Reading Nanobody Mutations Against a Phosphoglycolate Phosphatase

The target is a phosphoglycolate phosphatase from Spirochaetota, and the binder is a 126-residue nanobody. All structures and binding outcomes discussed here come from computation, not measurement.

Target sequence: MRIYRIPQKTRTIIFDIDGTLYTDKLYVFEQVDAQVRHFAHIRGISEQAARHMIAGYRKTWSASHGGKKISLGNTFAAFGIPIETSVKWREMLLAPEHYLHPDPLLQQTISTLKERFALICVTNNPVAAARRTLAAIGADTLLPDIIGLDTCGKSKPAKEVLELAAERTATPFSQCLSVGDRYDIDVALPLELGMGGIVVSGVEEVYQLPELLCPRHIAPGT

Starting nanobody, numbered sequentially rather than by an antibody scheme: AVQLQASGGGFVQPGGSLRLSCAASGFTVSDYPFGWFRQAPGKEREFVSAILNDLTNTYYADSVKGRFTISRDNSKNTVYLQMNSLRAEDTATYYCARITEIRLSGGRVSVTADVWGQGTQVTVSS

Computed backbone of the complex, before any changes:
């Protein structure tokens, strides 16, 4: 767990979903590979050939752009697939219930945090796909507020999605805490905007948040 | 200008106590984690203690646990290190720093800092 800042009066926790509220390497890989397999089908090529094309393009693009990473959607756009089309593939192709299972320890963790904090999810997936993922881990009714790719038309990192998260929870940036698994996507911009930030390596570190954020012995006069 | 000023060092006998102060200017201490570090002659700078920008989360190196206490007074924009039961091995120059990251892994604590104070000398000798 990497702790950058925790606001003294934290009122809202902004959660990433994928790689944060569950840790399943097969499903994280599947979210990419399912789209690549669908691309292979559309192009009439083998799945292996499509994987090599996509990986090769992304590697070459990264080398010519200072090691930056291109999104999968923009990669498909380079091969003639509109971004709006590949976004719809995520809704159609992903089946989180085949990989993920109800997580009672997460459900207990989230229920405990809700006693003290407003909770909202911010994800680079469409809202429908994100809600289906939360349902597969048993957390959809506990985390009803989701800002997805289709909410603002913006991906993290983007100020607009963070402004909307603060607005929906009626919480100033100085009282928001962003929790995710990737510093550059989930935490860097929140910190710059005056939020708190925590990077987790997986859901096991999310289980530790009540102990970290809900102290049992707050001194009188605080 | 962003500055940290450490003070309160001195000479003390083994078993004695000192309180170090770190006054911040140009920014608000409640917005950042803070830490104390020390460097003995010929040795690398080592982590001593850290406090989060909330008042309840504190971290200590194993060598100082139970003897040292980190605290903060937001009204004075100052961080403190209360050092009790001092030993000869605590002899070092002590530095305060603004922390940008606290890493918790396998029961270990490590930190990264971006703003450093001037050192204050602590000498523990009979």
């Amino acid at each position: 767990m990497r702790i950058y800042r925790i606001p003294q009066k934290t009122r809202t926790i902004i959660f990433d979903i994928d790689g944060t509220l569950y840790t399943d390497k097969l499903y994280v890989f599947e979210q990419v590979d399912a789209q690549v397999r669908h691309f292979a089908h559309i192009r009439g090529i083998s799945e292996q050939a499509a994987r090599h094309m996509i990986a090769g393009y992304r590697k070459t693009w990264s080398a010519s752009h200072g090691g930056k990473k291109i999104s999968l959607g923009n990669t498909f756009a380079a091969f003639g697939i509109p971004i709006e089309t590949s976004v719809k593939w995520r809704e159609m192709l992903l089946a989180p219930e085949h990989y993920l299972h109800p997580d009672p320890l997460l459900q207990q963790t989230i229920s405990t945090l809700k006693e003290r904090f407003a909770l909202i999810c911010v994800t680079n997936n469409p809202v429908a796909a994100a809600r289906r993922t939360l349902a597969a881990i048993g957390a959809d009714t506990l985390l009803p507020d989701i800002i997805g790719l289709d909410t603002c038309g913006k991906s993290k990192p983007a100020k607009e999605v963070l402004e909307l998260a603060a607005e929906r929870t009626a919480t100033p940036f100085s009282q928001c805490l962003s929790v995710g698994d990737r510093y550059d996507i989930d935490v860097a911009l929140p910190l710059e905007l005056g939020m708190g930030g925590i990077v987790v390596s997986g859901v096991e570190e999310v289980y530790q948040l009540p102990e970290l954020l809900c102290p049992r012995h707050i001194a009188p006069g605080t | 200008a962003v500055q940290l000023q450490a003070s309160g060092g001195g000479f003390v006998q083994p078993g004695g106590s000192l309180r170090l102060s770190c006054a911040a200017s140009g920014f608000t201490v409640s917005d950042y984690p803070f830490g104390w570090f020390r460097q003995a002659p010929g040795k690398e700078r080592e982590f001593v203690s850290a406090i989060l920008n909330d008042l309840t989360n504190t971290y200590y190196a194993d060598s100082v646990k139970g003897r040292f206490t980190i605290s903060r007074d937001n009204s004075k924009n100052t961080v403190y290190l209360q050092m009790n039961s001092l030993r000869a091995e605590d002899t070092a120059t002590y530095y305060c720093a603004r922390i940008t990251e606290i890493r918790l892994s396998g029961g270990r604590v490590s930190v990264t800092a971006d703003v450093w104070g001037q050192g204050t000398q602590v000498t523990v000798s009979s």

The site centers on the target's N-terminal strand, Met1, Arg2, Ile3 and Tyr4. It also takes in the loop from Ile6 to Gln8 and the helical residues Glu205, Glu211 and Leu212.

The nanobody's CDR3 lies along that strand, with Ile102 and Leu104 hydrogen bonding, backbone to backbone, to target Ile3 and Met1 respectively. Binder Glu101 forms a salt bridge with target Arg2 and a hydrogen bond to Tyr4, while binder Arg103 rests against Arg2. From CDR2, Leu52 touches target Ile3, and Asn53 hydrogen bonds to the backbone of target Ile6. This is our first working design, and each candidate is built on and compared with the working design of the moment.

What happens if Tyr59Gly in CDR2 and Arg103Gly in CDR3 are made together?

Prediction: The candidate scores far below the working design and is set aside. Tyr59 only grazes target Ile3 and Leu212, and Arg103 leans on target Arg2, but without both side chains the binder cannot be placed reliably. Lost contacts and glycine's flexibility may both contribute, and the pair does not separate the two mutations.

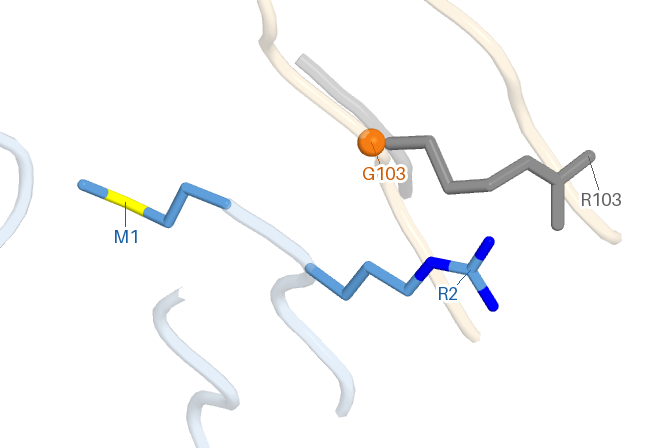
Arg103Gly is shown beside target Met1 and Arg2, with the old side chain gray, the new residue orange and target residues blue. Here and below, any dashes link polar atoms that lie close in one sampled model; the text goes by what most predictions agree on, which may be fewer bonds.

How does Glu101Trp, in CDR3, fare?

Prediction: The mutation is expected to reduce affinity greatly, so Glu101 stays. Glutamate fits against target Arg2 and Tyr4 and makes polar contacts with both, whereas the tryptophan variant has no dependable binding arrangement. The indole removes a charge and, perhaps more importantly, may be too bulky for this spot on the strand.

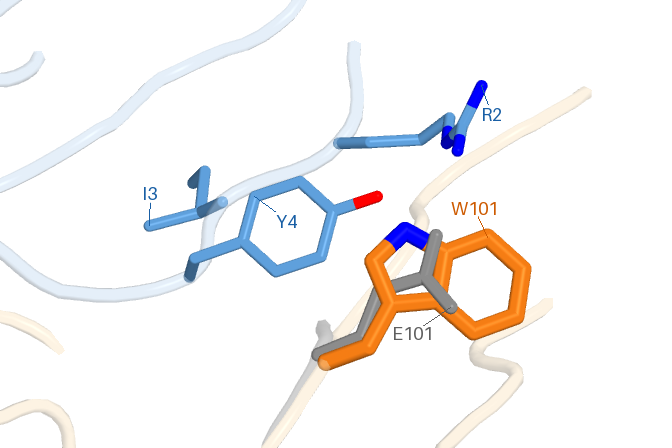
Glu101Trp is laid onto the earlier design's pose, with target Arg2, Ile3 and Tyr4.

What about Asp54Ser in CDR2, combined with Ile102Leu in CDR3?

Prediction: The pair is computed to be favorable, and both mutations enter the working design. Leu102 keeps the backbone bond to target Ile3 and adds hydrophobic contact with it. Asp54 merely brushes target Ile6, and Ser54 has no lasting partner. Either closer packing or removal of an unpaired charge could account for the gain.

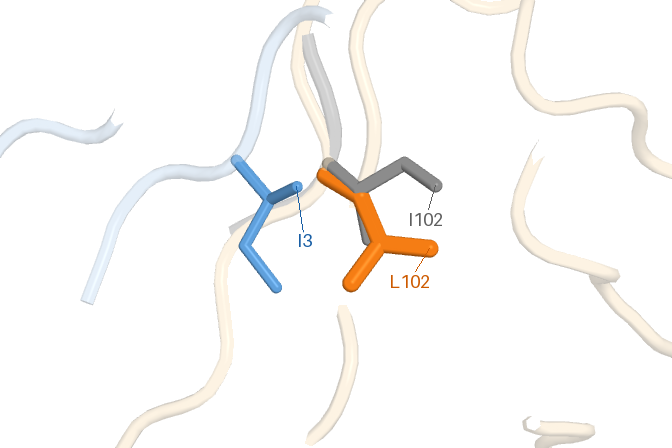
Ile102Leu is shown with target Ile3.

Suppose we make Tyr59Asp alone, in CDR2. What would you expect?

Prediction: The predicted effect is strongly negative, and tyrosine is retained. Its light touch on target Leu212 disappears with aspartate, and elsewhere binder Arg103 comes close to the like charge of target Arg2. A carboxylate probably suits the neighborhood of leucine less well than an aromatic ring does, although so faint a contact hardly explains the size of the loss.

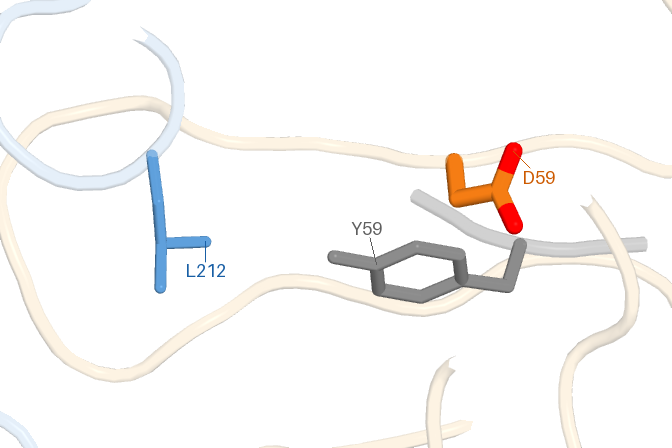
Tyr59Asp is shown with target Leu212.

In CDR1, what does Pro33Met do?

Prediction: It is expected to enhance affinity and is carried forward. Proline contacts target Tyr4, while the longer, flexible methionine reaches both Ile3 and Tyr4. Meanwhile, binder Leu52 loses its contact with target Ile3, and Glu101 loses its salt bridge and hydrogen bond. Broader nonpolar coverage from position 33 apparently outweighs these losses, which also suggests that the salt bridge is dispensable.

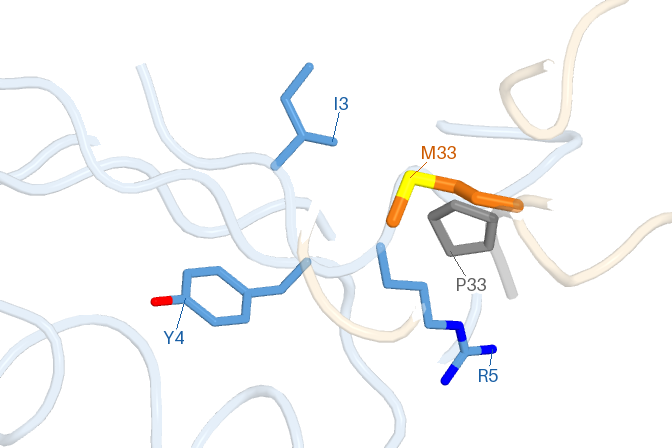
Pro33Met is shown with target Ile3, Tyr4 and Arg5.

Where would you rank Thr100Ser with Arg103Glu, both in CDR3?

Prediction: This candidate scores below the working design, and neither mutation is kept. Serine skims target Ile3 and Tyr4 just as threonine does, and binder Ser54 gains contact with target Gln8. Glutamate might seem a natural partner for target Arg2, yet it simply lies against it, as arginine does, without a salt bridge. The contacts leave the decline unexplained.

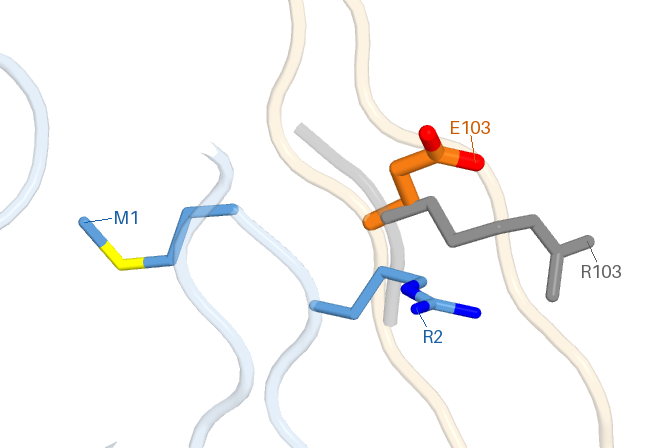
Arg103Glu is shown with target Met1 and Arg2.

What follows from Phe34Met in CDR1 together with Val111Ala in CDR3?

Prediction: The combination is predicted to be beneficial, and both join the working design. Neither position holds a steady contact with the target, before or after. Binder Asn53 even loses its packing against target Ile6, and binder Asn57 its hydrogen bond to the backbone of target Leu212. The smaller side chains might help the nanobody's loops settle, but the contacts do not explain the gain or tell us which mutation matters.

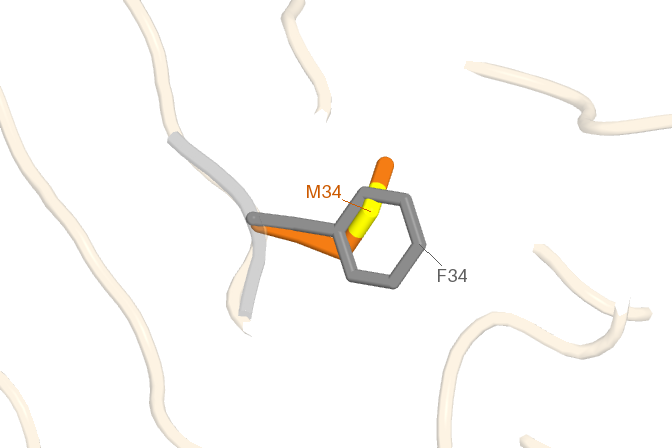
Phe34Met is shown, with no target residue near enough to be drawn.

How do Ser54Gly in CDR2 and Leu102His in CDR3 act together?

Prediction: They are computed to be highly unfavorable and are dropped. Ser54 has no regular target contact to lose, whereas Leu102 both bonds to and covers target Ile3. The variant yields no trustworthy pose. A polar ring against that hydrophobic residue is a plausible cause, though glycine may also loosen CDR2.

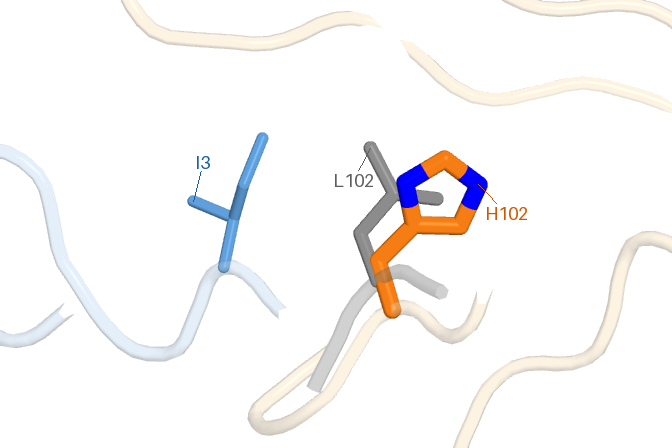
Leu102His is laid onto the earlier design's pose, with target Ile3.

What is the effect of shortening a CDR2 side chain with Asn53Ser?

Prediction: The mutation is predicted to be neutral, so Asn53 remains. Serine preserves the hydrogen bond to the backbone of target Ile6, suggesting that either small polar residue can serve. Binder Ser30, Asp31 and Ser54 gain hydrogen bonds to target Gln8, with no evident net benefit.

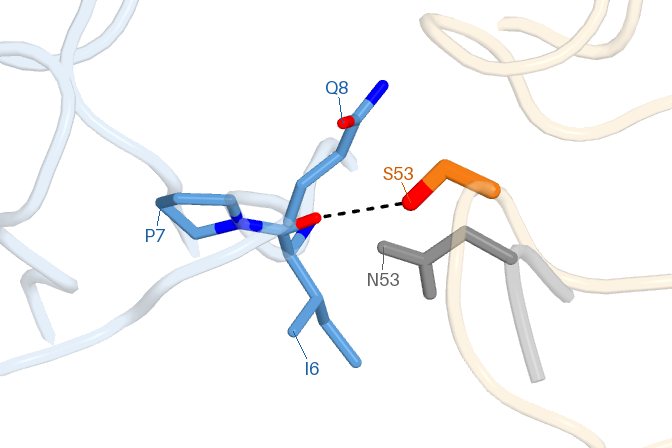
Asn53Ser is shown with target Ile6, Pro7 and Gln8.

What if Leu102Ile restores the starting residue at this CDR3 position?

Prediction: It scores about level with the working design, which keeps leucine. Isoleucine gives up the packing against target Ile3 but holds the backbone bond. That packing therefore seems to matter little here, and the earlier gain may owe more to Asp54Ser, although the surrounding design has since changed.

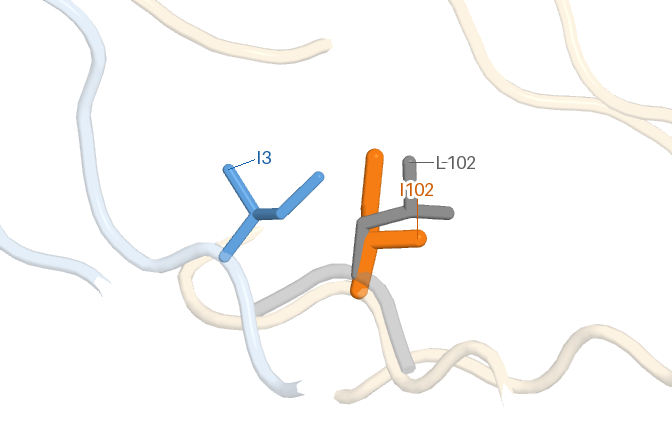
Leu102Ile is shown with target Ile3.

And what about the smaller side chain of Leu102Val?

Prediction: Affinity is expected to stay about the same, and valine is not adopted. Again the backbone bond to target Ile3 survives without the packing, and, as with isoleucine, the backbone of binder Ser30 gains a hydrogen bond to target Gln8. The position appears to accept several branched aliphatic residues.

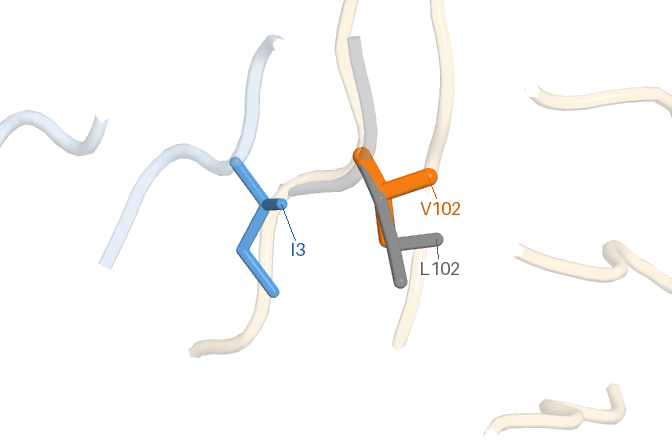
Leu102Val is shown with target Ile3.

How does Leu102Val behave when paired with Thr100Ser?

Prediction: The predicted effect is negligible, leaving the working design unchanged. Position 100 still skims target Ile3 and Tyr4, and valine keeps the backbone bond. Binder Asn53, Asn57 and Leu104 pick up contacts with target Ile6, Leu212 and Ile3, respectively. Since Ser100 is tolerated here, Arg103Glu becomes the likelier cause of the decline when those two were combined.

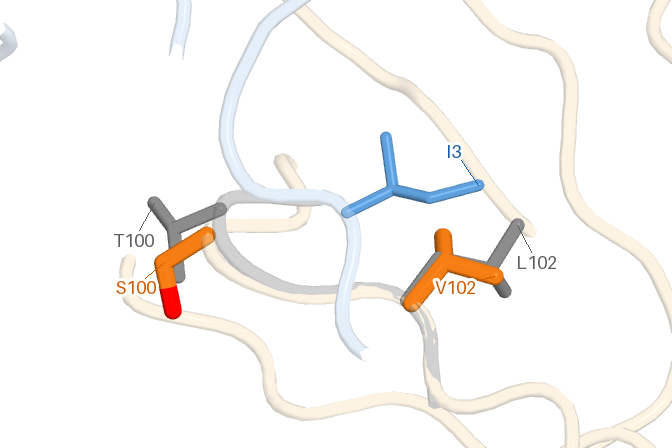
Leu102Val and Thr100Ser are shown with target Ile3.

What do you expect from Leu102Asp with Leu104Phe, both in CDR3?

Prediction: The pair is predicted to be severely deleterious and is discarded. The two leucines supply the backbone bonds to target Ile3 and Met1, and with both replaced no convincing complex emerges. Burying a charge beside Ile3 could be costly, and phenylalanine could crowd the end of the strand, but neither mutation is tested alone.

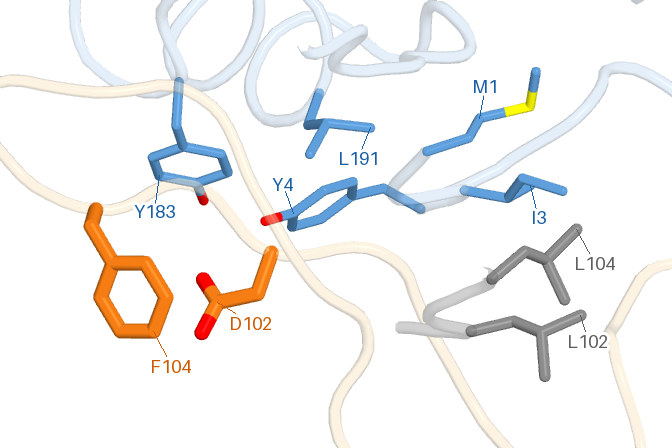
Leu104Phe and Leu102Asp are laid onto the earlier design's pose, with target Met1, Ile3, Tyr4, Tyr183 and Leu191.

What does removing a CDR1 charge with Asp31Ser do?

Prediction: It is computed to make little difference, and Asp31 stays. Both residues make only glancing contact with target Gln8, so this peripheral position probably has little need of the charge.

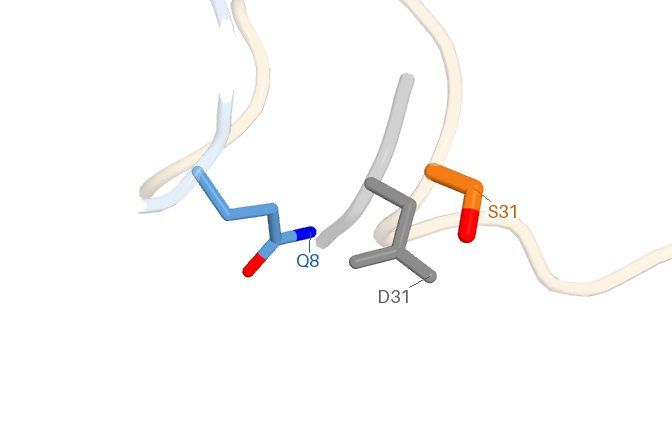
Asp31Ser is shown with target Gln8.

The best design overall carries Pro33Met, Phe34Met, Asp54Ser, Ile102Leu and Val111Ala. It scores far above the start, and its interface is predicted with confidence.

Final sequence: AVQLQASGGGFVQPGGSLRLSCAASGFTVSDYMMGWFRQAPGKEREFVSAILNSLTNTYYADSVKGRFTISRDNSKNTVYLQMNSLRAEDTATYYCARITELRLSGGRVSATADVWGQGTQVTVSS

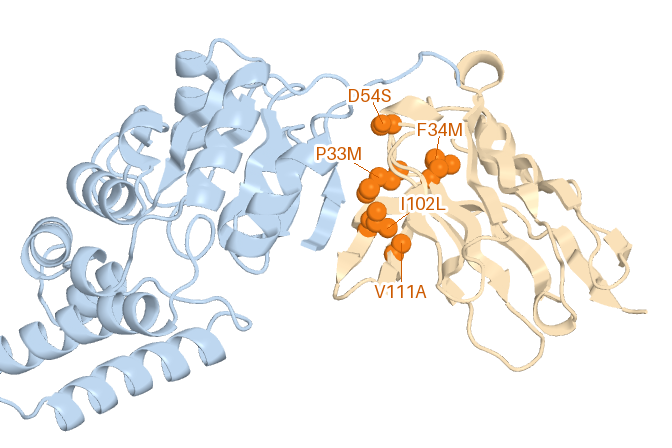
The whole final complex is shown with the target pale blue, the binder pale orange and the side chains that differ from the start as orange spheres.

So what does this target want from a binder? The predictions favor a CDR3 that pairs with the target's N-terminal strand through the backbones of binder positions 102 and 104. Leucine, isoleucine or valine suits 102, and leucine is retained at 104. Beside them, the favored binder keeps Glu101 against target Arg2 and Tyr4, with the hydrogen bond to Tyr4 present in the final model, and Arg103 against Arg2.

Around this core, the predictions favor methionine at binder position 33 to cover target Ile3 and Tyr4, a small polar residue at 53 for the backbone of target Ile6, and tyrosine at 59 despite its faint contact. Ser54, Met34 and Ala111 are supported only as members of paired mutations. The predictions argue against tryptophan at 101 and aspartate at 59 and, less certainly because the evidence comes from pairs, against histidine or aspartate at 102 and glycine or glutamate at 103.